Target, a sensory transduction regulator from Anaerovibrio (possibly one domain of it): MMSKKAEIFQEYLTSHNLTMFTRQDMNDQLKTSVFRSAFSVEGQNIPFIIVVDESAFSVMQVQIASSVVNDTNKAKVYEAINNWNITLKPFKYVVDTDGSLILTCCMMNPDGKMDGDQANAMMNIILNYLTKEYKNILSAVK
Starting binder, a nanobody of 113 residues: QVQLVESGGGLVQPGRSLRLSCAASGYTLNSFVIAWYRQAPGKQRELVASIILRDRRNYADSVKGRFTISRDNGKNTVYLQMNSLKPEDTAVYYCNVGLDDYWGQGTQVTVSS

Computed backbone of the complex, before any changes:
Amino acid sequence: MMSKKAEIFQEYLTSHNLTMFTRQDMNDQLKTSVFRSAFSVEGQNIPFIIVVDESAFSVMQVQIASSVVNDTNKAKVYEAINNWNITLKPFKYVVDTDGSLILTCCMMNPDGKMDGDQANAMMNIILNYLTKEYKNILSAVK
Amino acid sequence: QVQLVESGGGLVQPGRSLRLSCAASGYTLNSFVIAWYRQAPGKQRELVASIILRDRRNYADSVKGRFTISRDNGKNTVYLQMNSLKPEDTAVYYCNVGLDDYWGQGTQVTVSS
Repeated sequence: MMSKKAEIFQEYLTSHNLTMFTRQDMNDQLKTSVFRSAFSVEGQNIPFIIVVDESAFSVMQVQIASSVVNDTNKAKVYEAINNWNITLKPFKYVVDTDGSLILTCCMMNPDGKMDGDQANAMMNIILNYLTKEYKNILSAVK
Repeated sequence: QVQLVESGGGLVQPGRSLRLSCAASGYTLNSFVIAWYRQAPGKQRELVASIILRDRRNYADSVKGRFTISRDNGKNTVYLQMNSLKPEDTAVYYCNVGLDDYWGQGTQVTVSS
């Protein structure tokens, strides 16, 4: 079952011919729908999701690199991402428990209505950022 | 190719515990979606527990308080701890990582006196 927010977002995607998403409906208490896609940056396919549910928030998460942080480099990487995060407004870096480097972004939906233009704008902001910085990000986590 | 291998099922008496494991290969587990489903004979597959993102855990009402989903990133493995098992929990249990086309063989859990 889709939430009303997810129905609104699906209609936004359909009406704007945004066909790059697949959707999984979780049938949980918050009626969560996970919209999956990927950015293409310098020949790399960078997966991301948008999580839409009955809460006041929707979350975008981008998998920058899988399992790149380990015990040898994590102190260096944690310092680097903290320094980057200080200057970023729209999203933050996080190292997941599996050592993956991700970007996460929270979007507020105050009336339970998904703002498709806001979500699309955030996707474009992240794509532009990765187009400029992806190579530097990967170098820093070596 | 993504491969998911479930294990840890068995025949147990009511009130006992089992811990299910799901080992992934060809796919690195991440913070997107990790879930356990089950299918009883003659019924549709149903969601039992999920982790969405890195920290949001959800459980079906029938298992809430008894089952716990977790993952071990170092072992690329997802777990389902099942406590206080009931006959109604009898099913084949499958893990899924948000890829609708990839289901393993599952692991049978049978709860009977």

The site considered here lies mostly on neighbouring strands of the target, with a few loop residues at its edges. It has a nonpolar patch (Val34, Pro47, Phe48, Ile49, Val51, Val62), a set of glutamines (Gln24, Gln61, Gln63) and several charges: Arg36 on one side of the ledger, Asp28, Asp53, Asp96 and Asp98 on the other. The nanobody can reach it with its three variable loops, CDR1, CDR2 and CDR3. Binder residues are numbered straight along the chain, not by an antibody scheme. Every structure and every binding effect below was computed; none was measured. The starting binder had no settled predicted pose, so its contacts could not be read. It served as the first template, the design against which the next was compared.

The first design carried a single substitution in CDR1, L29F. Affinity of the binder for the target was predicted to be maintained, so the template stayed as it was. The change swapped a branched nonpolar side chain for a flat aromatic one, which keeps the greasy character and adds some bulk. Neither version had a dependable pose, so the contacts could not say why the exchange was neutral.

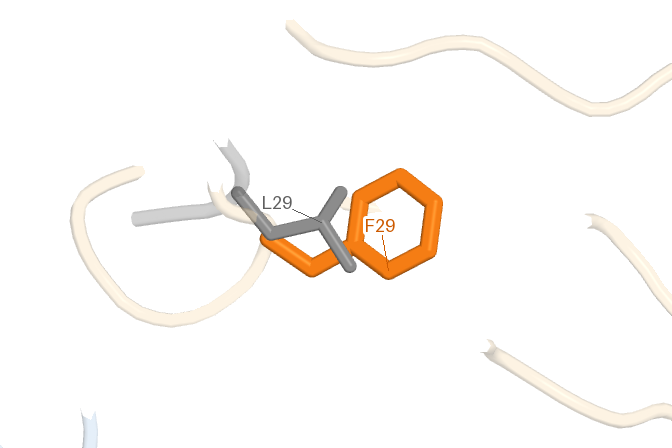
Close-up of L29F, with the old side chain in gray and the new one in orange; no target residue (these would be blue) is close enough to be drawn. The close-ups each come from a single predicted structure, whose polar contacts are dashed; the discussion ignores those that don't recur across predictions.

Next came three substitutions together: S50G and I52L in CDR2, and G98K in CDR3. With these edits the binder was predicted to bind the target less strongly than the template, which was kept. Position 50 lost its small hydroxyl side chain, position 52 exchanged one nonpolar shape for another, and position 98 gained a long positive charge. With no reliable pose before or after, the loss could not be assigned to any one of them.

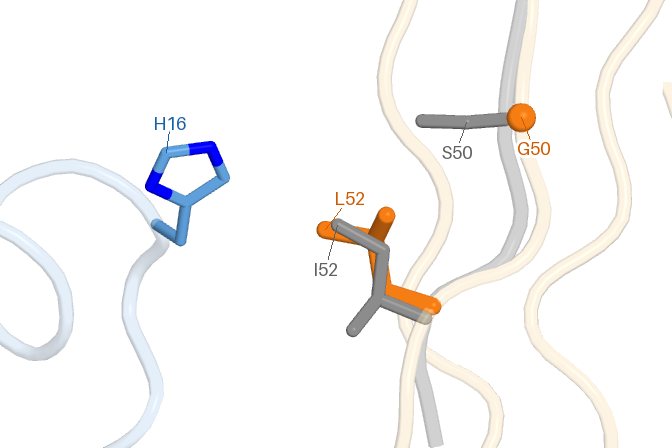
Close-up of I52L and S50G, with the old binder laid onto the new pose and the target's His16 drawn.

The following design tested I52L by itself. Taken alone, this variant was predicted to bind less tightly than the template, which again stood. Leucine and isoleucine are equally greasy and nearly the same size, differing in where the side chain branches. Shape may therefore matter at position 52, though without a trustworthy pose that is only an inference. I52L may also have contributed to the previous design's loss.

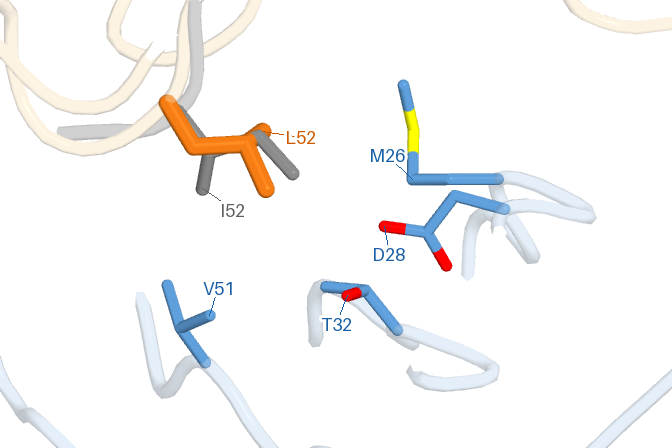
Close-up of I52L, with Met26, Asp28, Thr32 and Val51 of the target drawn.

Four substitutions followed: F32N in CDR1 and L99Y, D100N and D101N in CDR3. Affinity was predicted to increase, and this design became the new template. Its contacts could now be read. Tyr99 lay against a broad stretch of the target, Pro47, Phe48, Ile49, Gln61, Val62 and Gln63. Asn32 touched Ile49, Asn100 touched Pro47 and Asn101 rested on Arg36. A large aromatic ring with a polar tip probably suits the mixed surface around Tyr99, but the four changes came together and none can take the credit alone.

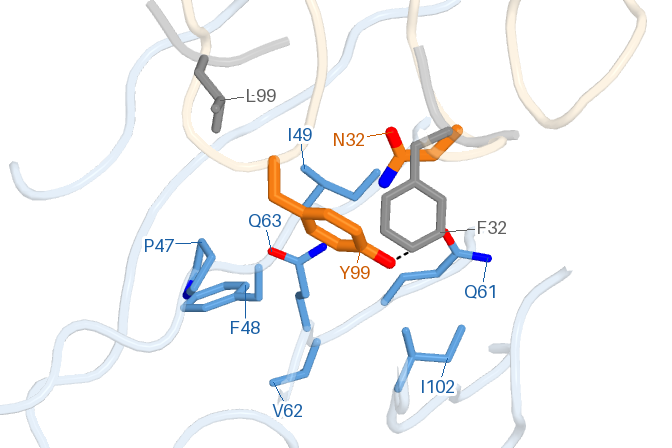
Close-up of L99Y and F32N, with the old binder laid onto the new pose and target residues including Pro47, Phe48, Ile49 and Gln63 drawn.

The next design returned to CDR2 with I52N. If the binder were edited this way, it was predicted to bind far less strongly, so the template did not change. Ile52 had been sitting against the target's Met26 and Thr32, and with asparagine no dependable pose remained. The likely reason is polarity: an amide is a poor replacement for a greasy side chain resting on methionine. Because this substitution was made alone, the predicted loss belongs to it.

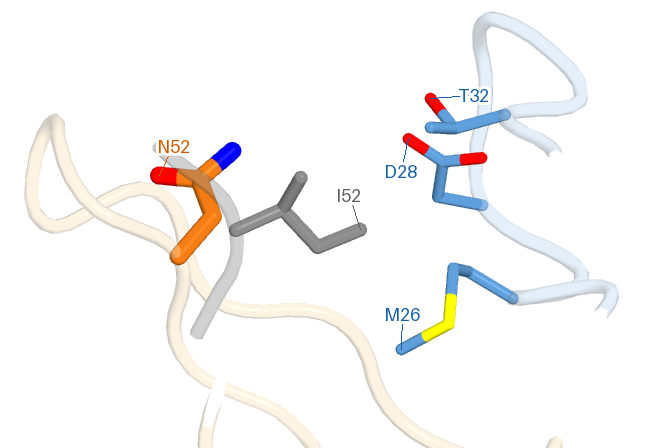
Close-up of I52N, with the variant laid onto the earlier design's pose and Met26, Asp28 and Thr32 of the target drawn.

Three CDR2 substitutions were then combined: I52Y, R56S and N58H. Affinity was predicted to fall sharply, and the template was retained. In it, Ile52 touched Met26 and Thr32, Asn58 lay against Asp28, and Arg56 did several jobs, touching Leu30, hydrogen bonding to Thr32 and forming a salt bridge with Asp53. Serine is short and uncharged, so R56S would give up that salt bridge, which may explain part of the loss. The pose was no longer reliable, and the three effects cannot be separated.

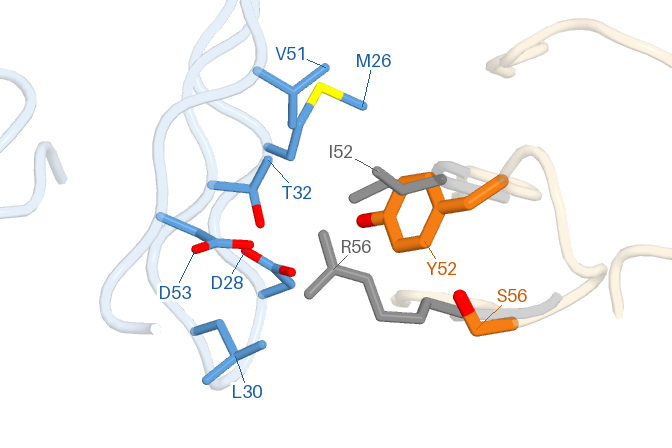
Close-up of I52Y and R56S, with the variant laid onto the earlier design's pose and target residues including Met26, Thr32 and Asp53 drawn.

The next set spanned two loops: T28D and V33D in CDR1, L53F and N58D in CDR2. This variant was predicted to bind the target far less tightly than the template, which stayed in place. Before the change, Thr28 hydrogen bonded to Ser67 and lay near Asp98, Val33 touched Val34, Leu53 touched Val51, and Asn58 sat against Asp28. None of these contacts could be confirmed afterwards. One plausible problem is V33D, which puts a negative charge where a nonpolar side chain had met a valine.

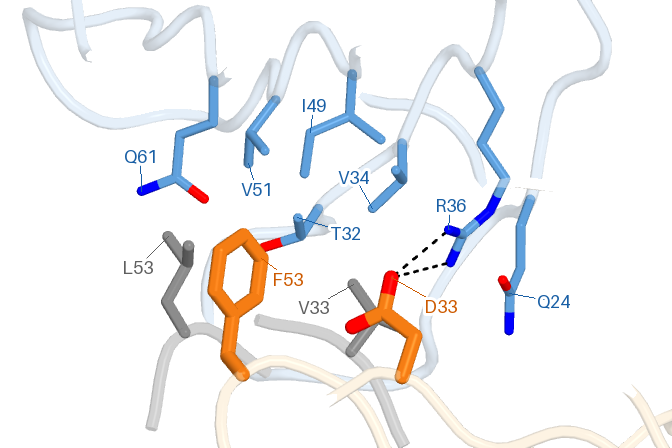
Close-up of L53F and V33D, with target residues including Val34, Arg36, Ile49 and Val51 drawn.

Another four-part design combined L29R in CDR1 with N96R, N100I and N101D in CDR3. It was predicted to bind less strongly, and the template held. Leu29 had only grazed Asp98, while Asn96 hydrogen bonded to Gln24, Asn100 touched Pro47 and Asn101 rested on Arg36. On paper, L29R and N101D each brought a charge toward an opposite one on the target, yet no settled pose resulted. The old contacts do not explain the loss in any simple way.

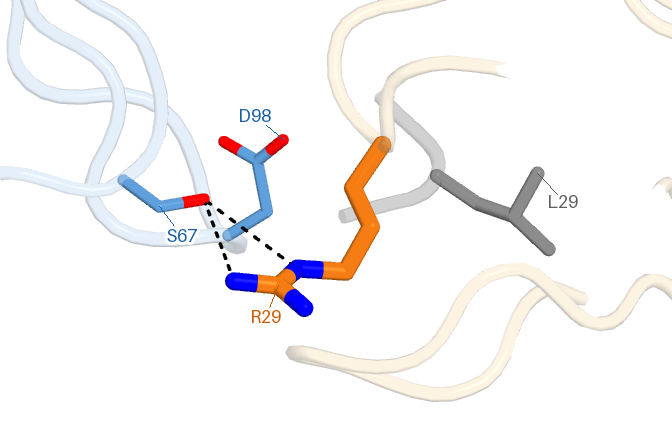
Close-up of L29R, with Ser67 and Asp98 of the target drawn.

All three loops changed in the next design: V33I in CDR1, R54Y in CDR2 and Y99R in CDR3. Affinity was predicted to decrease by a wide margin, so the template was unchanged. There, Val33 touched Val34, Arg54 formed a salt bridge with Asp96, and Tyr99 covered the patch around Pro47 and Ile49. Tyrosine carries no positive charge, so R54Y would forfeit the salt bridge, a likely contributor. Y99R also removed the aromatic ring, and the data cannot weigh one against the other.

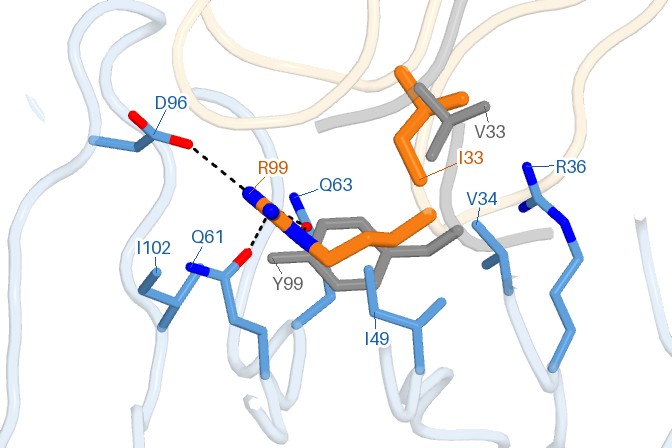
Close-up of Y99R and V33I, with target residues including Val34, Arg36, Ile49 and Asp96 drawn.

Then came L29I in CDR1 with S50I and N58K in CDR2. With these substitutions the binder was predicted to bind far less strongly than the template, which was kept. Leu29 and Ser50 had made only glancing contact, with Asp98 and Met26 respectively, and Asn58 had rested on Asp28. Lysine opposite an aspartate might look attractive, but the combination had no dependable pose. The contacts do not show which change did the damage.

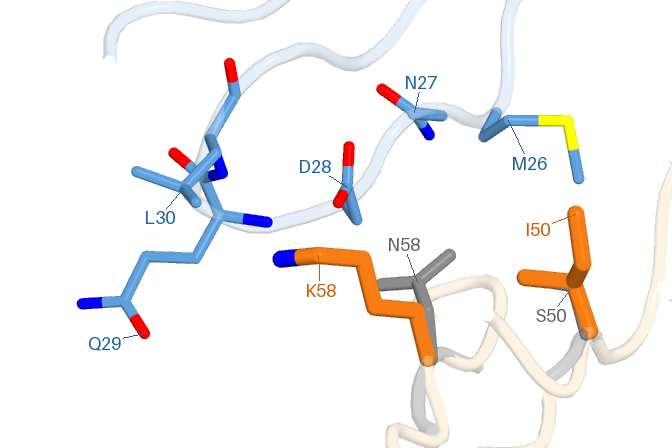
Close-up of N58K and S50I, with the variant laid onto the earlier design's pose and target residues including Met26, Asp28 and Leu30 drawn.

A single CDR1 substitution followed, V33F. Taken alone, it was predicted to make the binder hold the target more tightly, and it became the new template. Val33 had touched only Val34; Phe33 reached Gln24 and Met26 as well. Asn32 gained a hydrogen bond to Gln61, while Ile52 lost its contact with Thr32 and Tyr99 its contact with Val62. The larger nonpolar surface of phenylalanine probably accounts for the gain.

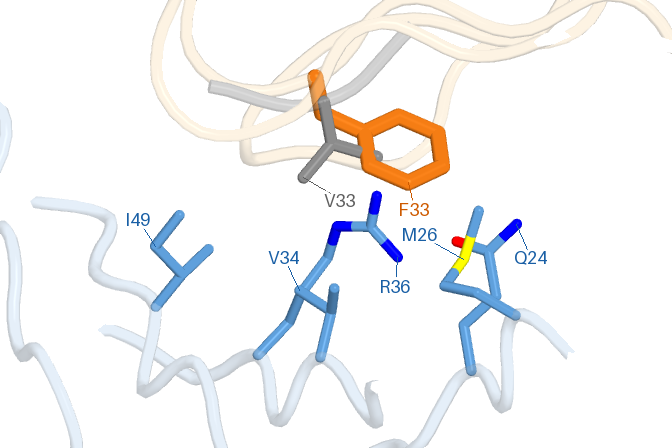
Close-up of V33F, with target residues including Gln24, Met26 and Val34 drawn.

The next design paired two CDR2 substitutions, D55H and R57T, with G98F in CDR3. Affinity was predicted to drop steeply, and the template remained. Asp55 and Arg57 had no steady contact with the target, and Gly98 took part only through its backbone, which hydrogen bonded to Arg36. After the edits the pose was no longer reliable. Those contacts give no clear reason for so large a loss, and the three changes were not tested apart.

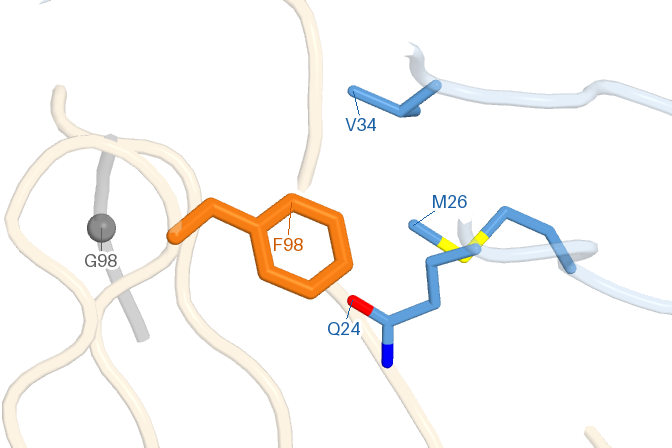
Close-up of G98F, with Gln24, Met26 and Val34 of the target drawn.

N32W and F33V in CDR1 were then joined by Y99I in CDR3. This variant was predicted to bind far less tightly, leaving the template as it was. Here the new contacts could be read. Trp32 touched more of the target than Asn32 had, including Ile49, Val62 and Ile102, and kept a hydrogen bond to Gln61. Val33, however, reached only Val34, and Ile99 lost contact with Phe48 and Gln61 along with its backbone hydrogen bond to Arg36. The smaller side chains at 33 and 99 may have cost more than tryptophan returned.

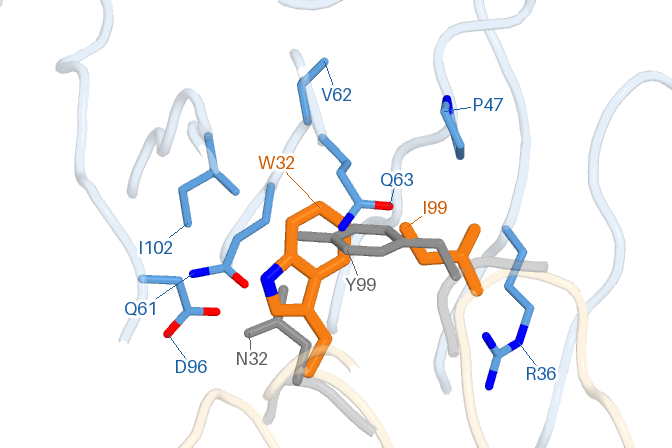
Close-up of Y99I and N32W, with target residues including Arg36, Pro47, Gln61 and Gln63 drawn.

The next combination was L29F and S31T in CDR1 with G98F in CDR3. If edited this way, the binder was predicted to bind far more strongly, and this design became the template. The pose shifted. The backbones of Phe29 and Thr31 now hydrogen bonded to Gln63, and Thr31 added a side-chain hydrogen bond to the same residue; Ser31 had bonded to Thr97 instead. Phe33 gained contact with Arg36, while framework residues Tyr37 and Leu47 came to rest on Gln24. Thr28 lost its hydrogen bond to Ser67. Phe98 kept only the backbone hydrogen bond to Arg36 that Gly98 had made, so its ring has no listed role. The shift as a whole seems the best explanation, with no single edit isolated.

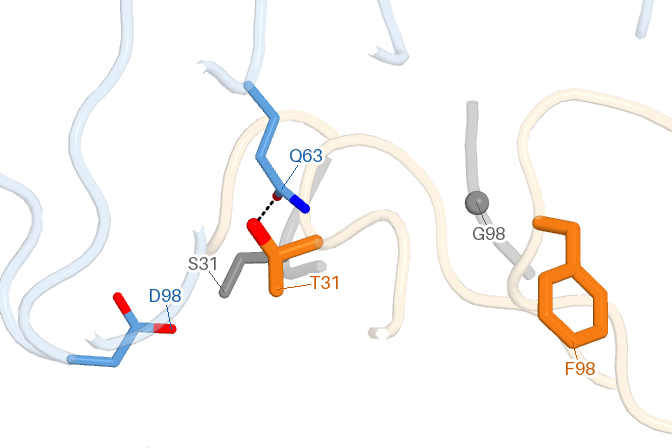
Close-up of S31T and G98F, with the old binder laid onto the new pose and Gln63 and Asp98 of the target drawn.

One more design combined N30I in CDR1, S50D in CDR2 and N96Q in CDR3. Affinity was predicted to fall far below that of the template, which was not replaced. Asn30 had rested on Pro47, Ser50 had only brushed Met26, and Asn96 had hydrogen bonded to Arg36. Glutamine keeps the amide of asparagine but is longer, which may disturb that last contact. No settled pose remained to test the idea, and the other two changes could equally be responsible.

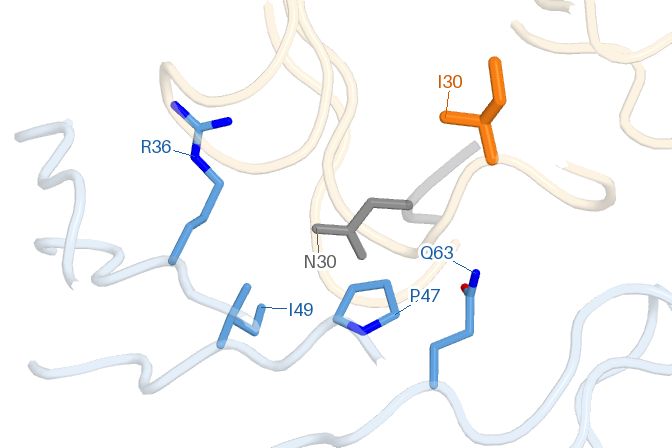
Close-up of N30I, with the variant laid onto the earlier design's pose and Arg36, Pro47, Ile49 and Gln63 of the target drawn.

The best design overall was therefore the one carrying L29F, S31T, F32N, V33F, G98F, L99Y, D100N and D101N relative to the start, with a predicted affinity far above it: QVQLVESGGGLVQPGRSLRLSCAASGYTFNTNFIAWYRQAPGKQRELVASIILRDRRNYADSVKGRFTISRDNGKNTVYLQMNSLKPEDTAVYYCNVFYNNYWGQGTQVTVSS

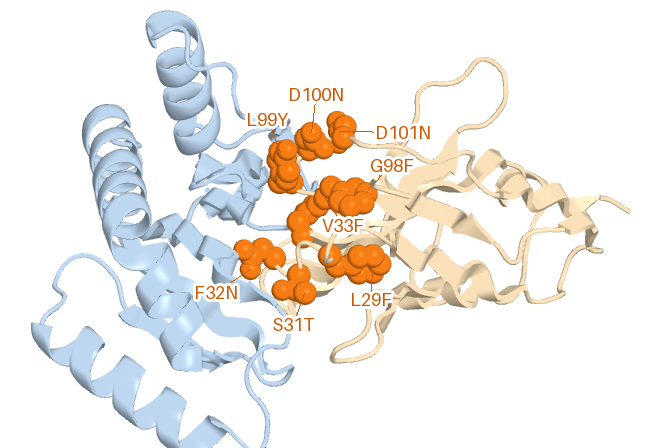
The whole final complex, with the target in pale blue, the binder in pale orange and the side chains that differ from the start shown as orange spheres.

What do the predictions favor against this target? The firmest lessons come from substitutions made alone. Position 33 wants a large nonpolar side chain: phenylalanine improved on valine, and in the final model it touches Gln24, Val34 and Arg36. Position 52 wants isoleucine, which meets Met26 and Val34. Asparagine there was predicted to be far worse, and even leucine was worse, though that was judged before the pose had settled.

Other lessons are softer because the edits were grouped. Tyrosine at 99 arrived with a gain, and designs replacing it with arginine or isoleucine lost badly; it now lies against Pro47 and hydrogen bonds to Asn45. Arginine looks worth keeping at 54, for its salt bridge with Asp96, and at 56, for its hydrogen bond to Thr32. Framework Arg71 also pairs with Asp98. Small polar side chains seem to suit positions 31, 32, 96 and 101, where they hydrogen bond to Gln63, the backbone of Gln61, and, for the last two, Arg36.

The predictions advise against polar or charged replacements at 52 and 33, and against giving up the arginine at 54 or 56. Matching charges on paper is no guarantee: the designs that aimed a new charge at Asp28, Asp98 or Arg36 all lost, always in company. Changes at 50 and 58 also appeared only in losing combinations, so both are best left alone until tested singly. Phenylalanine at 98 remains open, since it featured in one large loss and one large gain.